# Side-chain replacements in a minibinder against secondary thiamine-phosphate synthase enzyme

The starting design is a helical minibinder of 93 residues, set against secondary thiamine-phosphate synthase enzyme. All structures and binding effects described here are computed, and none is measured.

Target sequence: MREFEINTPAEGFIDITDLVAAAVEAAAVQQGLCQIFVPHTTAAVTINENADPDVVRDMLAALAEMAPRLPYRHREGNSLAHVKSSLLGCSVTVPIVAGRLWLGRWQGIYFCEFDGPRRRKFVVNIVGA

Starting binder sequence: GRELSPEERKQRAAQGKVAKEKRLEFLDELKKSPPRKGETFEEHFDRIAREEYEKAKREGIDFAPIEADVRERMRNNPLFKDSFIAAFAARLV

The binder's first helix lies along the target's loops around Ala51 and Trp106, where binder Lys20 hydrogen-bonds to Asn50 and to the backbone of Arg105, Trp106 and Gln107. Its third and fourth helices and the loop between them meet the target helix bearing Asp18, Ala22 and Glu25. Each mutant is made from, and compared with, the best design so far, called the parent sequence.

## E54R and A89E

In this model, E54R with A89E appears to leave the binder better at binding the target, and the mutant becomes the parent sequence. Neither position, in the second and fourth helices respectively, makes lasting contact with the target before or after, so the interface does not explain the gain.

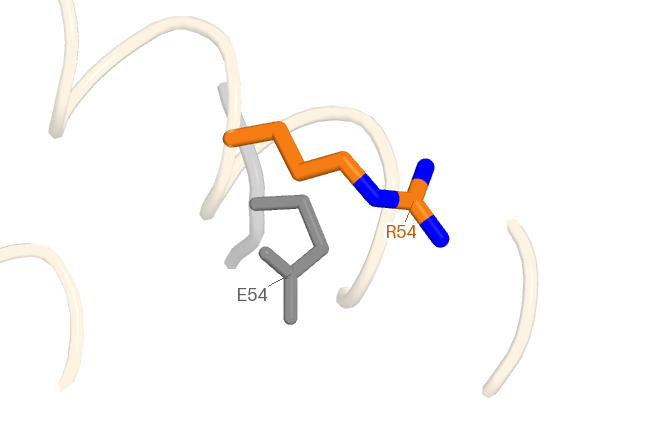
The E54R site, with no target residue near enough to draw; close-ups show old side chains in gray, new ones in orange and target residues in blue. Dashes in these pictures mark polar contacts in a single prediction; some don't hold up in repeat predictions, and the text doesn't count them.

## K17W, K20Q and S83F

Scored against the target, K17W, K20Q and S83F give a large loss in predicted affinity, and the complex cannot be placed reliably. In the parent sequence, Lys17 rests on target Trp106, Lys20 bonds to the surrounding loops, and Ser83 grazes target Ala22 and Glu25. Losing the lysines' charge is a plausible cause, though the added aromatic bulk may also matter.

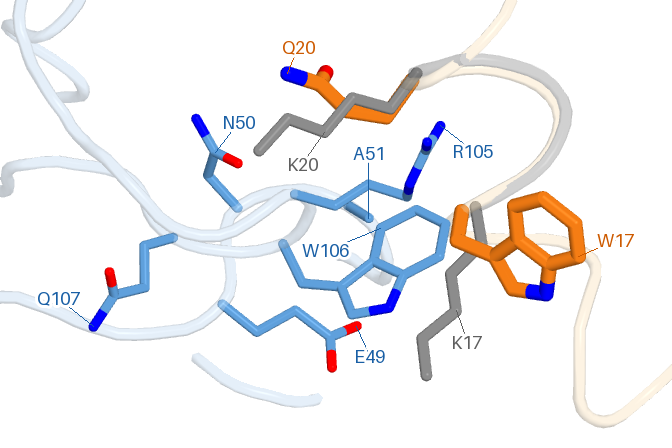
K20Q and K17W, laid onto the earlier pose, near target Glu49, Asn50 and Trp106.

## K17R and F80I

As for K17R with F80I, the binder is predicted to bind worse, and its position becomes uncertain. The replacements alter Lys17, against target Trp106, and the fourth helix's Phe80, against target Asp18. Charge and hydrophobicity are preserved, which suggests that shape matters at one or both sites.

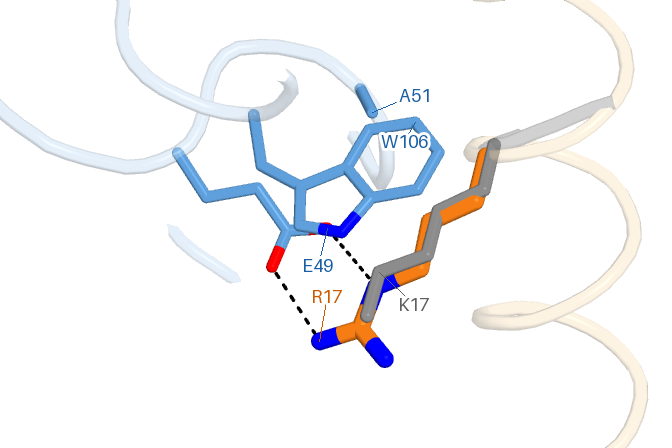
K17R beside target Glu49, Ala51 and Trp106.

## G16Y

G16Y appears to improve modelled binding and is carried forward. Gly16, in the first helix, only brushes target Ala51 and Asp52, whereas tyrosine lies against both and reaches Pro53. Binder Ala13 also gains contact with Asp52. The ring probably covers loop surface that glycine leaves bare, and aromatic rings commonly pack well on proline.

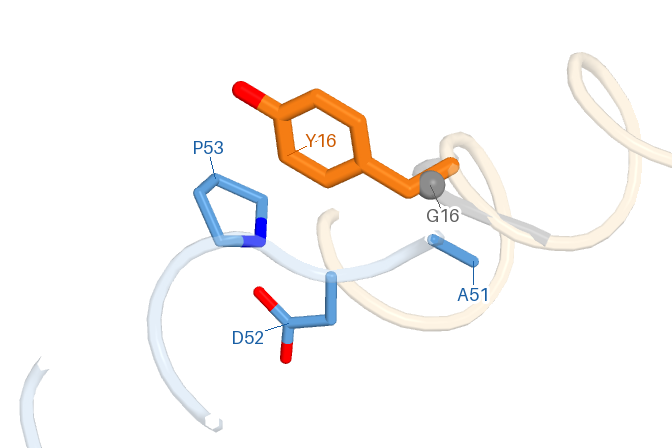
G16Y beside target Ala51, Asp52 and Pro53.

## K31R

The K31R mutant shows essentially no change in predicted affinity and is not kept. In the first helix, arginine retains lysine's salt bridge to target Glu25 and adds packing there. However, it comes near the like-charged target Arg100, and binder Lys17 loses a salt bridge that it makes with target Glu49 in the parent sequence. These effects may cancel.

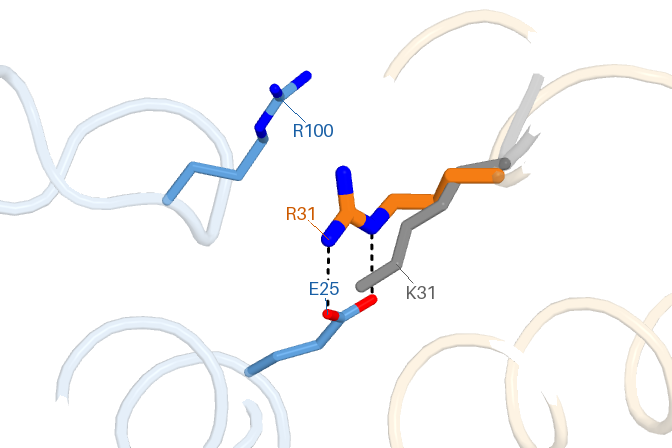
K31R with target Glu25 and Arg100.

## K17I

With K17I, the binder is expected to bind far worse, and no dependable arrangement emerges. Lysine can lay its hydrocarbon chain on target Trp106 while its amine pairs with Glu49. Short, branched isoleucine has no charge to offer. Since this replacement stands alone, it directly implicates position 17, which seems to need lysine's combination of shape and charge.

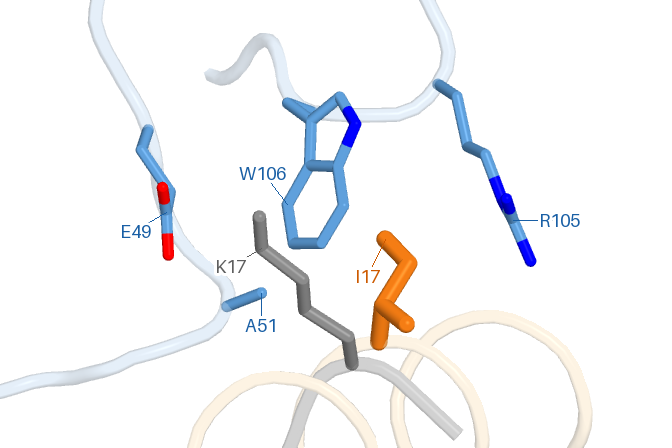
K17I near target Glu49, Ala51, Arg105 and Trp106.

## Y16L and R73Q

In the model, Y16L with R73Q leaves the binder much worse at binding. Leucine keeps tyrosine's contacts with target Asp52 and Pro53 but loses Ala51. In the third helix, glutamine gives up Arg73's salt bridge and scarcely reaches target Asp18. Binder Arg23 pairs with that aspartate instead, apparently without making up for the losses. Either replacement could be responsible.

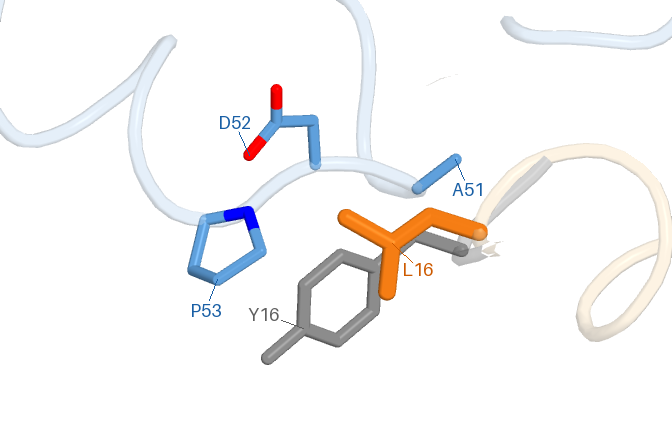
Y16L beside target Ala51, Asp52 and Pro53.

## Y16R, F80M and S83V

Together, Y16R, F80M and S83V bring a loss in computed affinity. Arg16 still touches target Ala51 and Pro53 and forms a salt bridge with Asp52. Met80 takes over phenylalanine's contact with target Asp18, while Val83 extends serine's contact with Ala22 to Glu25 and Ala26. These seemingly favorable contacts do not account for the decline, although binder Lys31 now sits near the like charge of target Arg100.

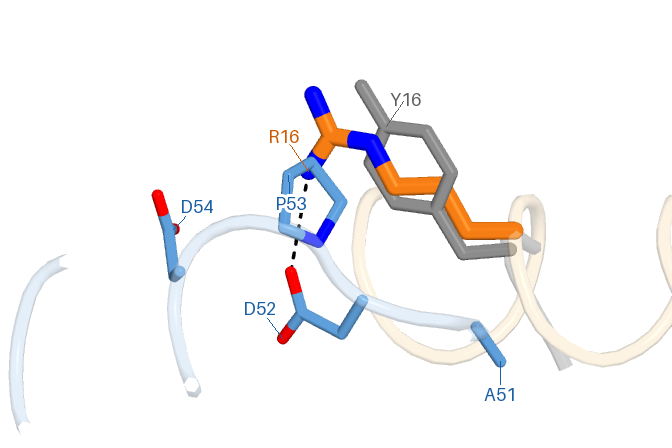
Y16R near target Ala51, Asp52, Pro53 and Asp54.

## E21D and N77D

As for E21D with N77D, predicted binding is far worse and the placement is unreliable. In the parent sequence, Glu21 of the first helix pairs with target Arg105, and the loop residue Asn77 rests on target Leu19. Aspartate may be too short at position 21, and at position 77 it may be repelled by target Asp18.

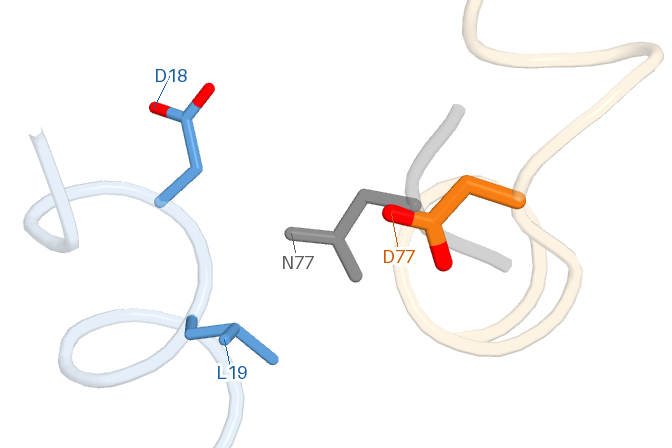
N77D, laid onto the earlier pose, beside target Asp18 and Leu19.

## Y53K, F80M and S83N

Y53K, F80M and S83N appear to make the modelled binder better at binding, and all enter the parent sequence. Binder position 53, in the second helix, has no persistent target contact with either residue. Met80 lies on target Asp18 as phenylalanine did. Where Ser83 only rested on target Ala22, asparagine hydrogen-bonds to its backbone and touches Glu25, and binder Asn77 gains a bond to the backbone of Asp18. These polar contacts may help, but no single replacement can be credited.

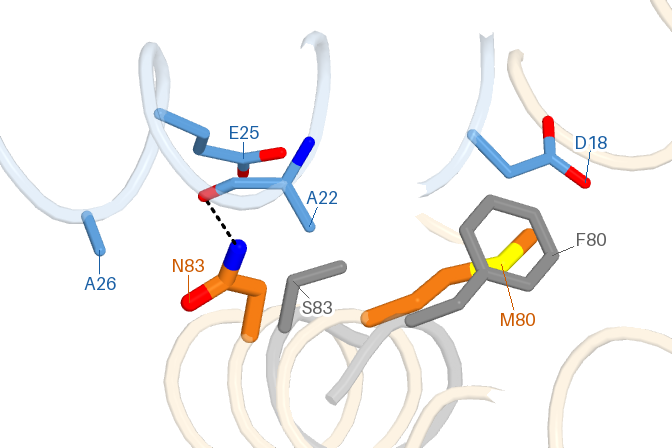
S83N and F80M with target Asp18, Ala22, Glu25 and Ala26.

## R73Q and M80G

Scored against the target, R73Q with M80G gives a steep fall in predicted affinity and no trustworthy complex. Both original side chains engage target Asp18, Arg73 by a salt bridge and Met80 by packing. Removing the charge and the bulk probably leaves this site poorly held, and glycine may also destabilize the fourth helix.

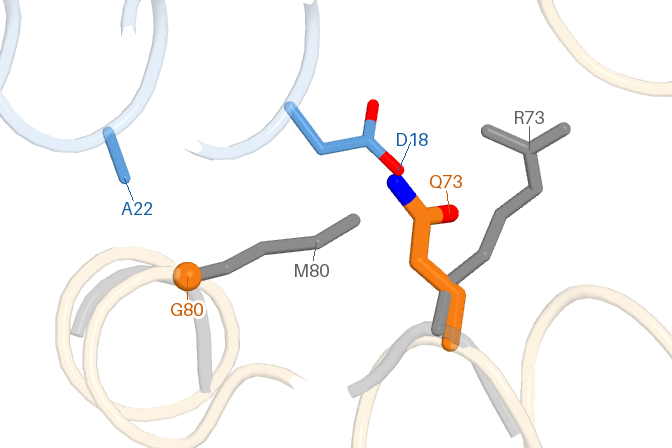
M80G and R73Q, laid onto the earlier pose, near target Asp18 and Ala22.

## E21Q and L79W

With E21Q and L79W, the binder ends up binding far worse in the prediction. Glu21 packs against target Arg105 and Trp106 and pairs with the arginine, which neutral glutamine hardly touches. In the fourth helix, Leu79 covers target Ala22, Ala23 and Ala26, whereas tryptophan trades Ala26 for Arg2. Binder Asn77 also loses its backbone hydrogen bond. The missing salt bridge and an oversized ring are both plausible causes.

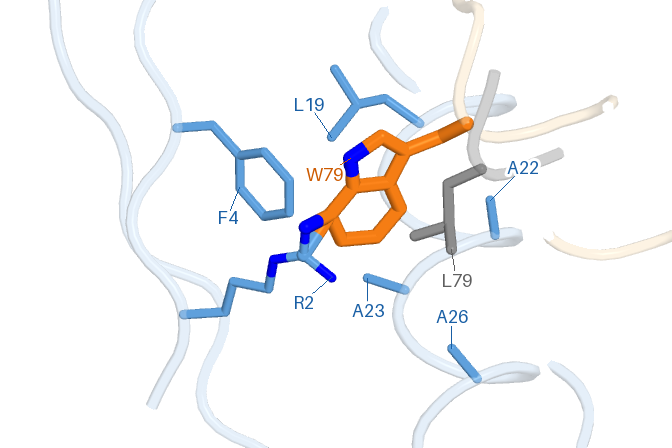
L79W among target Arg2, Phe4, Leu19, Ala22, Ala23 and Ala26.

## K20N and M80F

In this model, K20N with M80F appears to weaken binding greatly, leaving the binder's position unresolved. Phenylalanine at position 80, against target Asp18, was tolerated in earlier parent sequences, so suspicion falls mainly on K20N. Asparagine is probably too short to reproduce lysine's bonds to target Asn50 and the backbone from Arg105 to Gln107.

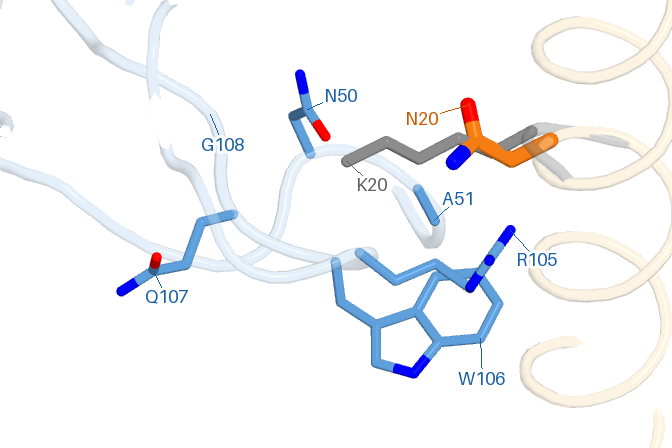
K20N, laid onto the earlier pose, near target Asn50, Arg105, Trp106 and Gln107.

## D28V and N83H

The mutant carrying D28V and N83H shows a large loss in computed affinity, with its docking left in doubt. Valine cannot keep the salt bridge from Asp28, in the first helix, to target Arg100. Histidine is bulkier than Asn83 and may not preserve its bond to the backbone of target Ala22. The two effects cannot be separated.

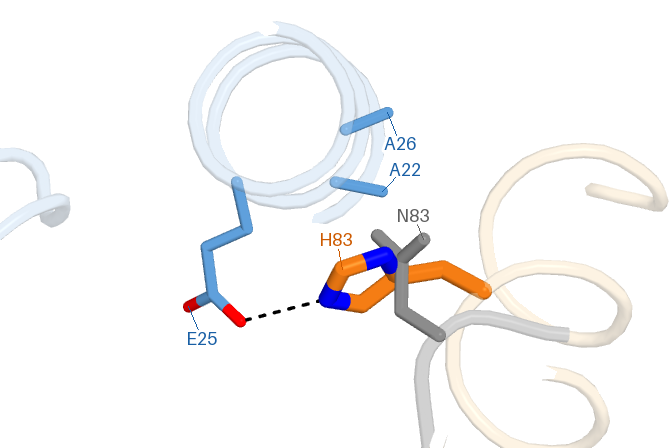
N83H beside target Ala22, Glu25 and Ala26.

## K31R and N76K

As for K31R with N76K, the binder is predicted to bind better, and both replacements are kept. Arg31 maintains the salt bridge to target Glu25 and packs against Arg100 despite their shared charge. Position 76, in the third helix, has no lasting target contact as either residue. K31R alone was neutral in an earlier parent sequence, so N76K or the changed background may matter, but the contacts give no clear explanation.

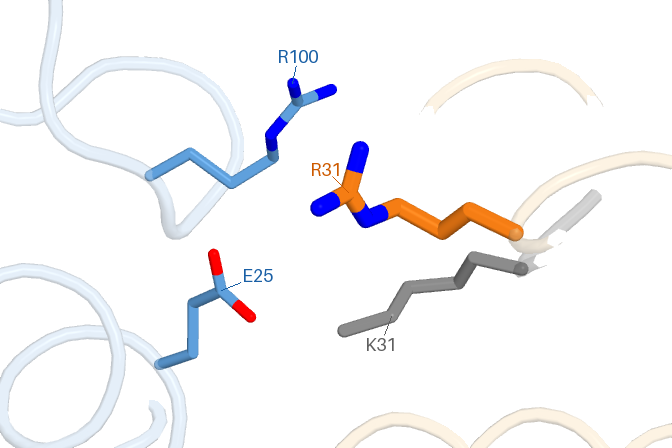
K31R with target Glu25 and Arg100.

## A13R, Y16R and K20R

A13R, Y16R and K20R leave the modelled binder far worse at binding. Arg13 and Arg16 each form a salt bridge with target Asp52, but position 16 loses Ala51, and binder Arg12 loses its pairing with target Asp54. Arg20 keeps most of lysine's contacts but misses the backbone of target Trp106. Crowding arginines onto one helix face may cost more than the new ion pairs return.

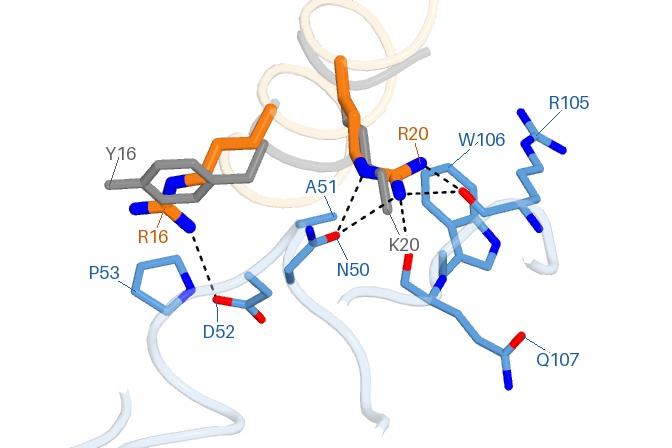
K20R and Y16R near target Asn50, Ala51, Asp52, Pro53 and Trp106.

## Y16F

Scored against the target, Y16F gives about the same predicted affinity, and the parent sequence keeps tyrosine. Phenylalanine lies on the same target residues, Ala51, Asp52 and Pro53. This suggests that the benefit at position 16 comes from the ring, with little contribution from the hydroxyl.

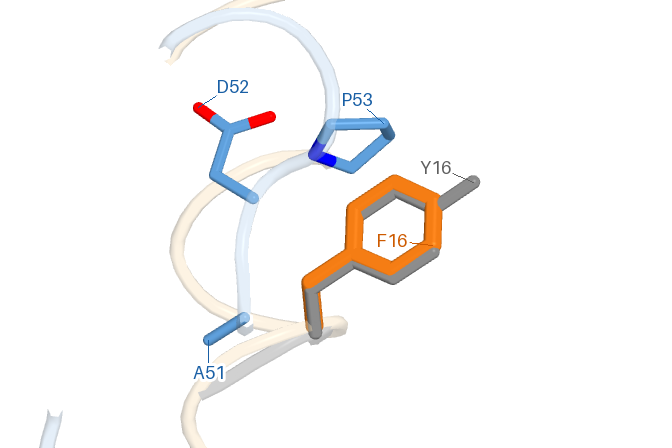
Y16F beside target Ala51, Asp52 and Pro53.

## K20R and L79E

With K20R and L79E, the binder is expected to bind much worse. Arg20 again lacks the bond to the backbone of target Trp106, perhaps because its flat guanidinium fits less well than lysine's compact amine. Glu79 gains a salt bridge to target Arg2 and keeps Ala22, but loses Ala26 and brings charge to a nonpolar patch. Both replacements may contribute.

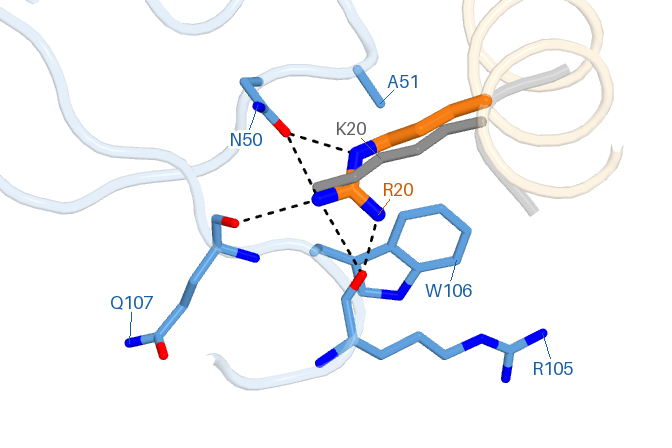
K20R near target Asn50, Ala51, Arg105, Trp106 and Gln107.

## The resulting design

The best design carries G16Y, K31R, Y53K, E54R, N76K, F80M, S83N and A89E. It is predicted to bind far better than the starting design, and its interface is modelled with confidence.

Final binder sequence: GRELSPEERKQRAAQYKVAKEKRLEFLDELRKSPPRKGETFEEHFDRIAREEKRKAKREGIDFAPIEADVRERMRKNPLMKDNFIAAFEARLV

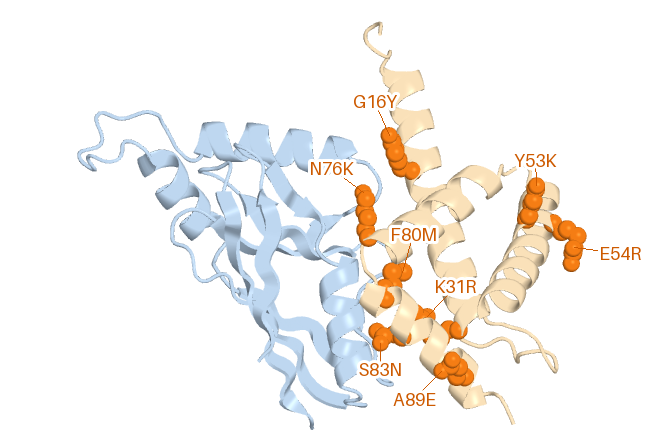
The final complex, with the target in pale blue, the binder in pale orange and side chains that differ from the start as orange spheres.

## What the target asks of a binder

At the target's loops, the predictions favor an aromatic ring at binder position 16, covering Ala51, Asp52 and Pro53, and lysine at 17, between Glu49 and Trp106. These preferences rest on single replacements. Lysine also appears preferred at 20, bonding to Asn50 and the backbone from Arg105 to Gln107. Every mutant that replaces it fares far worse, although each carries other changes.

The remaining preferences come largely from combined replacements. The predictions favor complementary charges, with binder Glu21 facing target Arg105, Asp28 facing Arg100, Arg73 facing Asp18, and lysine or arginine at 31 facing Glu25. Along the target helix, they favor leucine at binder position 79 over the alanines, methionine or possibly phenylalanine at 80 against Asp18, and asparagines at 77 and 83 that can bond to the backbone.

The predictions argue against shortening or neutralizing the charged partners, clustering arginines near target Asp52, and placing a large ring or an acid at binder position 79. An added salt bridge does not assure better predicted binding, especially when it comes at the expense of existing packing or backbone hydrogen bonds.